# Editing a nanobody against a Streptomyces DUF317 protein

The target was a DUF317 domain-containing protein from Streptomyces: MAEEFTAQLSLRDGRWRLYVVLLNTTERWPDHLFSHVVPTFTERMDALSVLGFEPVPGAEWTWTEDSENPDDPASPVVLIAAVRVRSWAGADA

The starting binder was a 120-residue nanobody: QVQLVESGGGMVQPGGSLRLSCAASGFGFRIYDMSWVRRAPGKGPEWVSDIDWFEGPTYYADSVKGRFTISRDNAKNTLYLQMNSLKPEDTALYYCVKLDPGYGYLGGSWGQGTQVTVSS

Co-folded model of the target and the binder:
């Protein structure tokens, strides 16, 4: 069984960045940098494939809006997208 | 300002149970992965458990699997660790950790910790 992870996409330093969350690690997560424009579904799928992942069957990208500090209504809004992914069994292994 | 305040530690006999809480404020709690990390006397940090913000999968170190349960209540901005069947080797300062995207638990924001002592 391929292990499952969360892939998440958020704006960082003016550019959209995709990471695959690796828990129980001290190392950097696999990531991919896009542009200032939200990446298309194809661009996200291509990036995940290069990183060695694919969405779990039937998974869809989910967008969440939140506040950087909910106690301060003037704080910036955060937009983050996520999808469950699995490692690519048997590929480059 | 990120604040993480752990509570619920104490002294307990082997086989006992404790429930740790971590009150979070100053950030959008519901969109961050959270961890429990512990530090035994004279040792470095040891990862205990993670909970994913997205759909909530949970993960455990082998040494605690089956005995500990991580959970979160996003409405209360609170992270929990239910600890059952406690052993002397579980004695440690337990930290709540907010994970920052791109980095593991050493690069996150840490609370002050709550002491758990398991001895007869």
């Amino acid at each position: 069984m391929a292990e499952e992870f969360t892939a998440q996409l958020s704006l960082r330093d003016g550019r959209w960045r995709l990471y695959v969350v690796l828990l129980n690690t001290t190392e950097r997560w696999p990531d991919h940098l896009f542009s200032h424009v939200v990446p298309t579904f194809t661009e996200r799928m291509d990036a995940l494939s290069v990183l060695g992942f694919e969405p779990v069957p039937g998974a869809e990208w989910t967008w969440t809006e939140d506040s950087e500090n909910p106690d301060d209504p003037a704080s910036p809004v955060v937009l983050i997208a996520a999808v469950r992914v699995r490692s690519w069994a048997g590929a480059d292994a | 300002q990120v604040q993480l305040v752990e509570s619920g530690g104490g002294m307990v006999q082997p086989g006992g149970s404790l429930r740790l809480s971590c009150a979070a404020s100053g950030f959008g709690f519901r969109i961050y992965d959270m961890s429990w990390v512990r530090r035994a006397p004279g040792k470095g940090p040891e990862w205990v458990s993670d909970i994913d913000w997205f759909e909530g999968p949970t993960y455990y170190a082998d040494s605690v699997k089956g005995r500990f349960t991580i959970s979160r209540d996003n409405a209360k901005n609170t992270l929990y660790l239910q600890m059952n069947s406690l052993k002397p080797e579980d004695t440690a300062l337990y930290y709540c950790v907010k994970l920052d995207p791109g980095y593991g638990y050493l690069g996150g924001s840490w609370g002050q910790g709550t002491q758990v002592t398991v001895s007869s």

Numbering runs sequentially along each chain, not by an antibody scheme. Every structure and every verdict on binding here came from computation, not measurement.

The site spanned the target's strands and neighboring loops. It offered nonpolar side chains such as Leu23, Trp29, Val78 and Ile80, along with charged ones such as Arg12, Asp66 and Arg84. Each step began from the best design so far, the incumbent.

## Step 1: Phe54 to His, Pro101 to Glu

The binder's Phe54, in CDR2, lay against target Thr6, Thr62, Ala82, Val83 and Arg84, while Pro101 in CDR3 met target Tyr19. The variant was predicted to bind less tightly than the incumbent. No reliable pose emerged, though both swaps put more polar groups at packing positions.

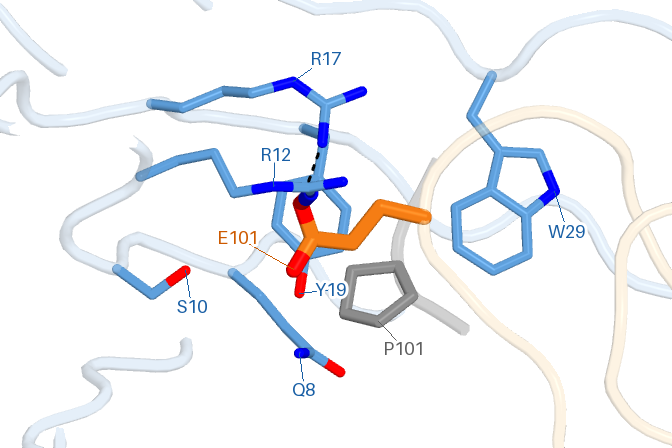
Pro101 to Glu, with the old side chain gray, the new one orange, and target residues including Arg12, Tyr19 and Trp29 blue. In every panel, a dashed line is a polar contact in that particular model; the text counts only contacts that most of the models share.

## Step 2: Glu55 to Gly

Glu55 in CDR2 only grazed target Arg84. Versus the incumbent, the glycine variant was the weaker predicted binder, and it could not be placed with confidence. Losing a negative charge near arginine, or loosening the loop, may have hurt in this sequence.

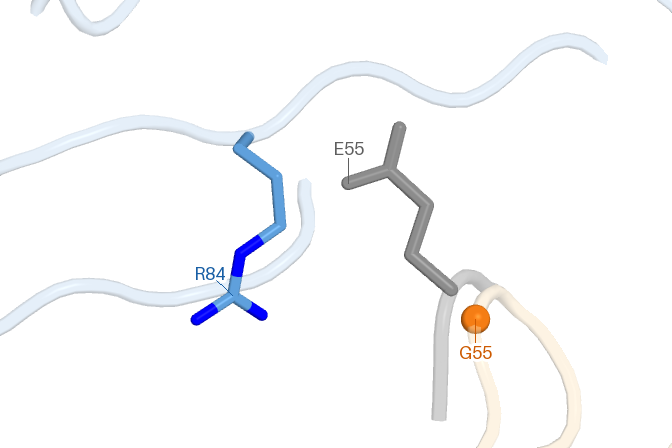
Glu55 to Gly, shown with target Arg84.

## Step 3: Gly104 to Pro, Leu106 to Glu

In CDR3, Gly104 brushed target Thr25, Glu27 and Trp29, and Leu106 rested on target Thr26. After both swaps, predicted affinity was higher, and the variant became the incumbent.

Pro104 nestled against target Glu27 and Trp29, while Glu106 found no lasting partner. The binder also gained a salt bridge from Asp100 to target Arg12, and packing from Pro101 to target Trp29 and Asp52 to target Leu23. Proline restricts the backbone and may have steadied CDR3, but neither swap was tested alone.

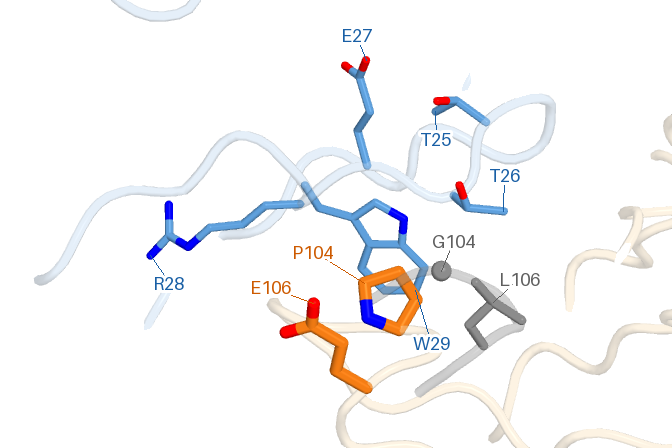
Gly104 to Pro and Leu106 to Glu, with target Thr25 through Trp29.

## Step 4: Ile31 to Tyr, Phe54 to His

Ile31 in CDR1 touched target Asp66 and Val78, and the binder's Phe54 covered the strands around target Ala82. The prediction classed this pair as strongly affinity-reducing and gave no dependable pose. Crowding at position 31 and poorer nonpolar packing at 54 were both plausible causes.

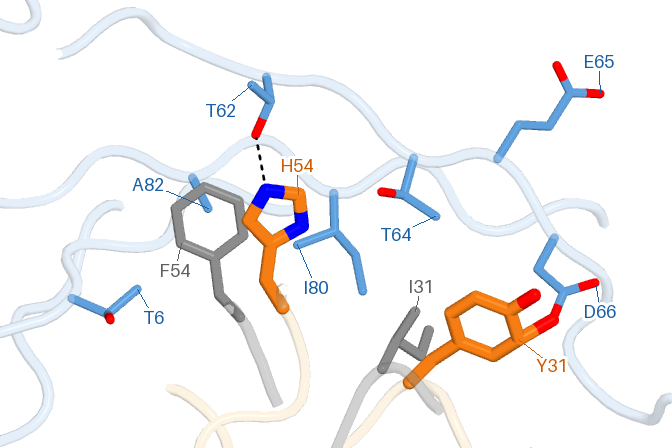
Ile31 to Tyr and Phe54 to His, with target residues including Thr6, Asp66 and Ala82.

## Step 5: Phe27 to Asn

Phe27 in CDR1 made only glancing contact with target Glu68, Asn69 and Pro70. The asparagine variant was predicted to bind far less tightly, and its placement was uncertain. Such light contacts did not explain the loss; perhaps the ring supported the shape of CDR1 itself.

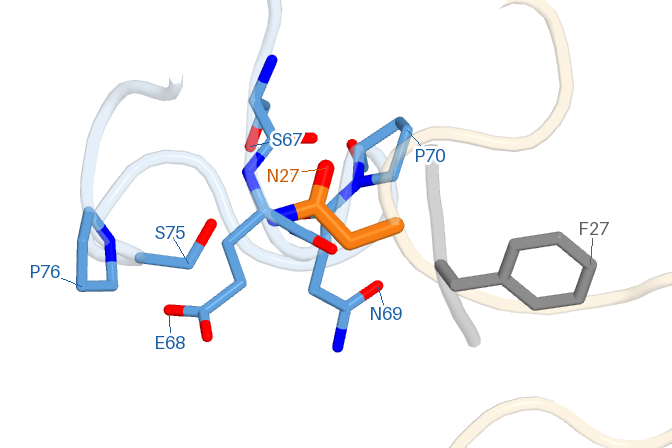
Phe27 to Asn, laid onto the earlier design's pose, with target residues including Glu68, Asn69 and Pro70.

## Step 6: Arg30 to His, Tyr59 to Trp

Arg30 in CDR1 formed a salt bridge with target Asp66 and a hydrogen bond to the backbone of target Glu65. Tyr59 in CDR2 hydrogen-bonded to the target's Glu4 backbone and leaned on its Leu23 and Asn24. Against the incumbent, the variant was modelled as the weaker binder.

His30 hydrogen-bonded to target Asp66 without the salt bridge, and Trp59 kept only target Leu23. The binder's Gly28 also lost its backbone hydrogen bond with target Glu68. The thinner polar network probably contributed.

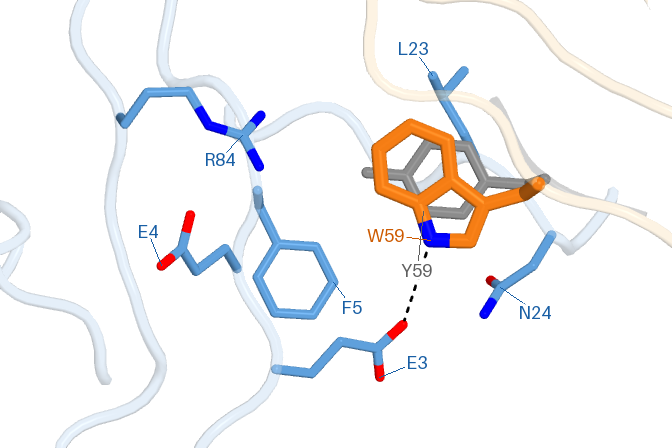
Tyr59 to Trp, with target residues including Glu4, Leu23 and Asn24.

## Step 7: Asp50 to Tyr

Asp50 in CDR2 sat against target Leu23 and hydrogen-bonded to the backbone of target Asn24. After the swap, computed affinity was far lower, with no trustworthy pose. Tyrosine may have been too bulky for a spot so close to the target loop.

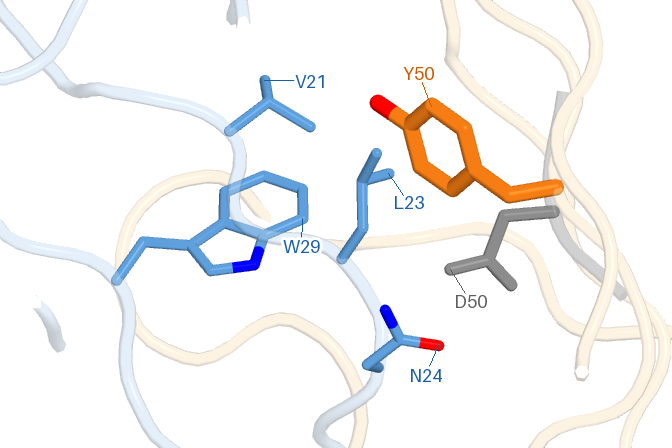
Asp50 to Tyr, with target Val21, Leu23, Asn24 and Trp29.

## Step 8: Ile31 to Phe, Phe54 to Asp

The binder's Ile31 still met target Asp66 and Val78, and its Phe54 the patch around target Ala82. This pair was computed to be strongly affinity-reducing, and its pose was unresolved. As in step 4, a ring at 31 came with a more polar residue at 54, so either could have been responsible.

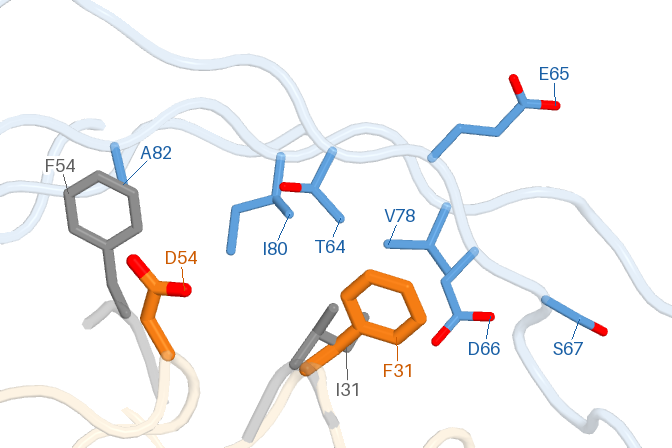
Ile31 to Phe and Phe54 to Asp, laid onto the earlier design's pose, with target residues including Asp66, Val78 and Ala82.

## Step 9: Asp52 to Ser, Glu55 to Gly

Asp52 in CDR2 had three target partners: Thr6 by hydrogen bond, Leu23 by packing and Arg84 by salt bridge. The binder's Glu55 skimmed that same arginine. The variant was predicted to bind more tightly, and both swaps were carried forward.

Ser52 only brushed target Thr6 and Leu23, Gly55 held no steady contact, and the binder's Tyr59 lost its hydrogen bond to target Glu4. The contacts did not explain the gain. Since Glu55 to Gly alone had hurt an earlier design, serine seemed the likelier contributor.

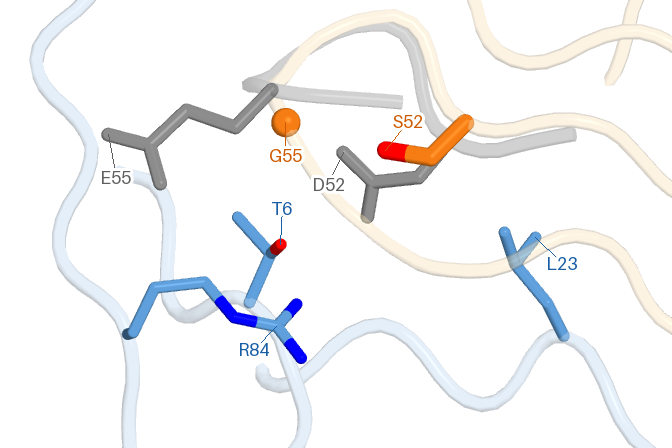
Asp52 to Ser and Glu55 to Gly, with target Thr6, Leu23 and Arg84.

## Step 10: Asp33 to Ser

Asp33 in CDR1 rested against target Leu23. Versus the incumbent, the serine variant was expected to be a much weaker binder.

Ser33 just reached target Val21. Contacts appeared with target Gln8 and Arg17, but CDR3 lost hydrogen bonds to target Arg12, Arg28 and Trp29. Aspartate may therefore have helped position that loop.

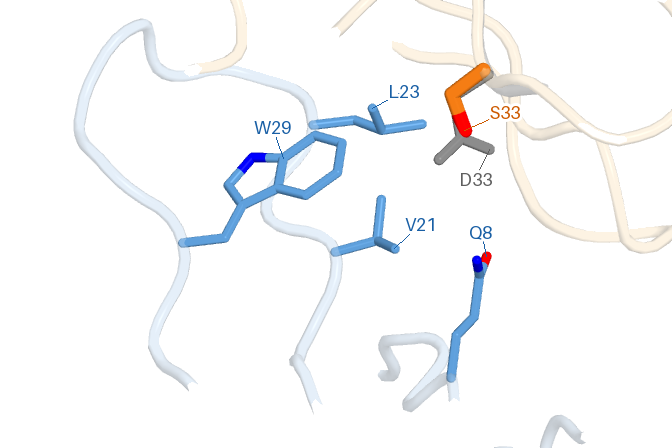
Asp33 to Ser, with target Gln8, Val21, Leu23 and Trp29.

## Step 11: Ser52 to Asp

The binder's Ser52 lightly touched target Thr6 and Leu23. After its return to aspartate, with Gly55 retained, predicted affinity was far lower.

Yet Asp52 regained both the hydrogen bond to target Thr6 and the salt bridge with target Arg84. This single swap isolated serine's advantage in this background. Stripping water from a carboxylate may have cost more than those bonds repaid.

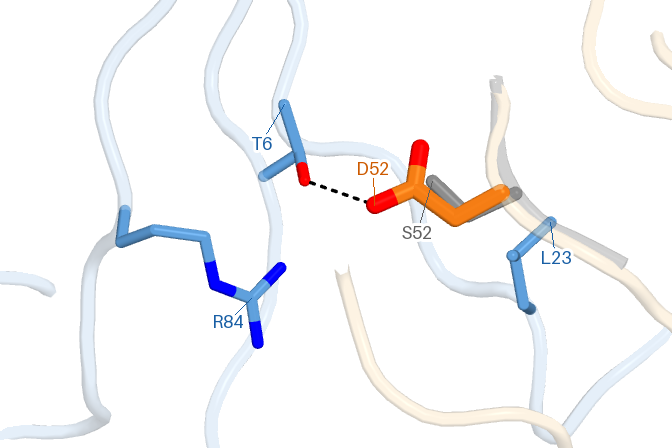
Ser52 to Asp, with target Thr6, Leu23 and Arg84.

## Step 12: Gly28 to Ala

By now, Gly28 in CDR1 only skimmed target Asp66, Ser67, Glu68 and Pro70. The swap was classed as affinity-enhancing in the prediction and joined the incumbent.

Ala28 fitted against target Asp66 and Pro70 and restored the backbone hydrogen bond with target Glu68. Its methyl group probably filled a small gap while limiting backbone motion.

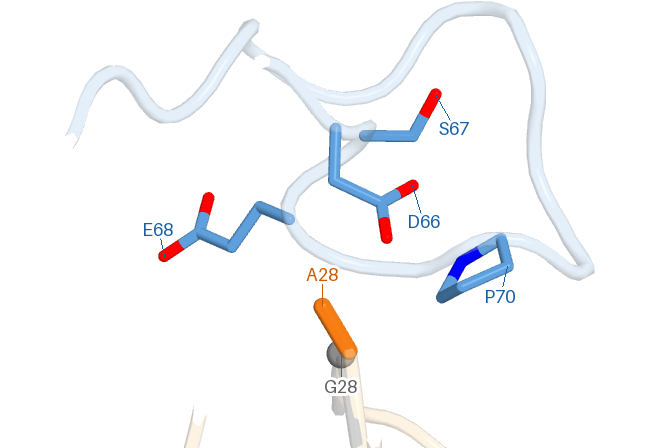
Gly28 to Ala, with target Asp66, Ser67, Glu68 and Pro70.

## Step 13: Ile31 to Tyr, Asp33 to Ser

In CDR1, Ile31 now lay against target Thr64, Val78 and Ile80, and Asp33 against target Leu23. The variant was predicted to bind far less tightly and had no convincing pose. Ser33 had been costly alone, so tyrosine's share remained unclear.

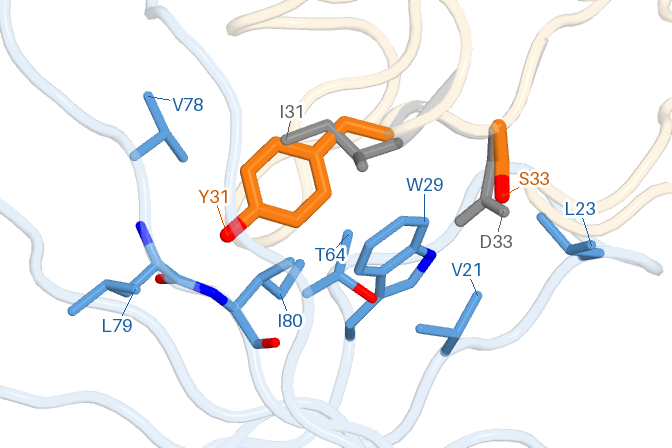
Ile31 to Tyr and Asp33 to Ser, laid onto the earlier design's pose, with target residues including Leu23, Val78 and Ile80.

## Step 14: Asp33 to Met, Pro101 to Tyr

The binder's Asp33 touched target Leu23. Its Pro101 met target Tyr19 and Trp29 and hydrogen-bonded through its backbone to target Arg12. Beside the incumbent, the variant was by far the weaker predicted binder, with no reliable placement. Either larger side chain could have disturbed how CDR3 sat.

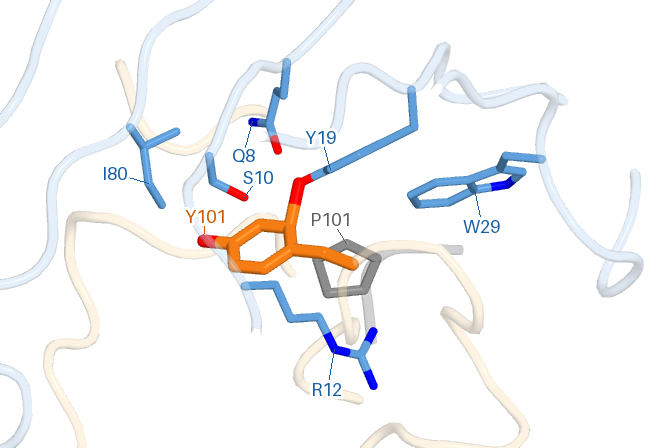
Pro101 to Tyr, with target residues including Arg12, Tyr19 and Trp29.

## Step 15: Gly26 to His

Gly26 in CDR1 grazed target Glu68, Asn69 and Asp71. After the swap, modelled affinity was about the same, and the incumbent stayed.

His26 made the same faint contacts, though the binder's Ile31 lost its packing with target Val78. This peripheral position seemed to have room for histidine but little to offer it.

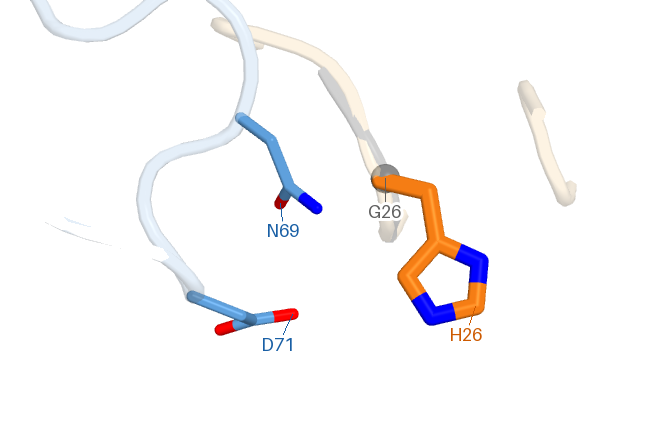
Gly26 to His, with target Asn69 and Asp71.

## Step 16: Asp50 to Tyr, Asp100 to Val

Asp50 in CDR2 leaned on target Leu23, and Asp100 in CDR3 formed the salt bridge with target Arg12. The pair was predicted to be strongly affinity-reducing, and no clear pose emerged. Valine cannot form a salt bridge, but Tyr50 alone had already caused a large predicted loss.

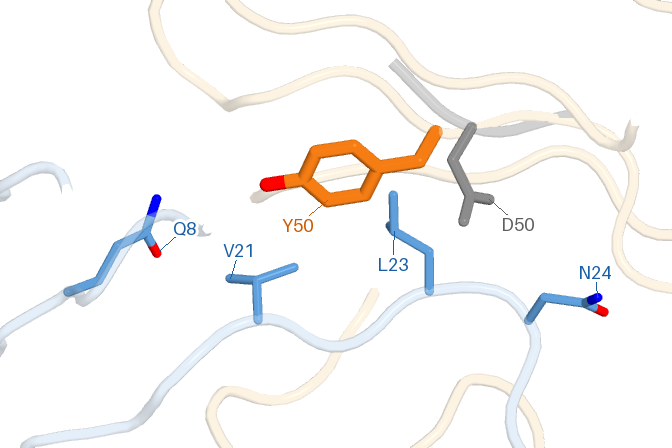
Asp50 to Tyr, with target Gln8, Val21, Leu23 and Asn24.

## The final design

The best design came from step 12 and carried Gly28 to Ala, Asp52 to Ser, Glu55 to Gly, Gly104 to Pro and Leu106 to Glu. It was predicted to bind far better than the start, with moderate confidence in the modelled interface.

Its sequence was: QVQLVESGGGMVQPGGSLRLSCAASGFAFRIYDMSWVRRAPGKGPEWVSDISWFGGPTYYADSVKGRFTISRDNAKNTLYLQMNSLKPEDTALYYCVKLDPGYPYEGGSWGQGTQVTVSS

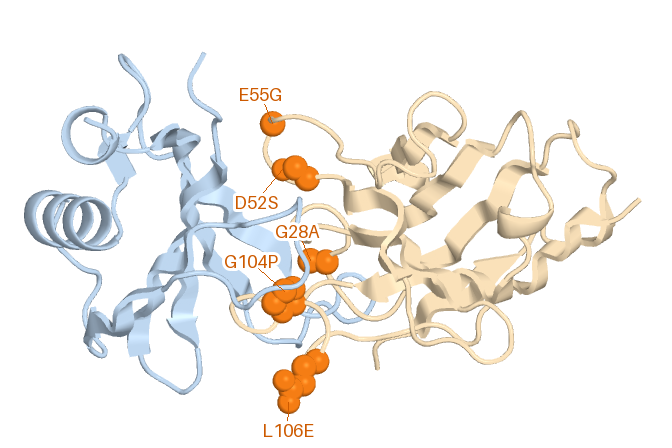
The final complex, with the target pale blue, the binder pale orange and the side chains changed from the start as orange spheres.

## What this target wants

On the target's strands, the predictions favored nonpolar packing from the binder's Ile31, Trp53 and Phe54. Beside target Asp66, they favored a small alanine at binder position 28 and retained the salt-bridging Arg30. In CDR3, the favored design set Pro101 and Pro104 against target Trp29 and paired Asp100 with target Arg12. Around target Leu23, short binder side chains did best: aspartate at 33 and 50, but neutral serine at 52, despite its fewer contacts.

The clearest binder swaps to avoid, by prediction, were Phe27 to Asn, Asp33 to Ser, Asp50 to Tyr and a return to Asp52 alongside Gly55. Rings at 31, polar residues at 54 and replacements for Pro101 also fared poorly, though only ever in paired swaps.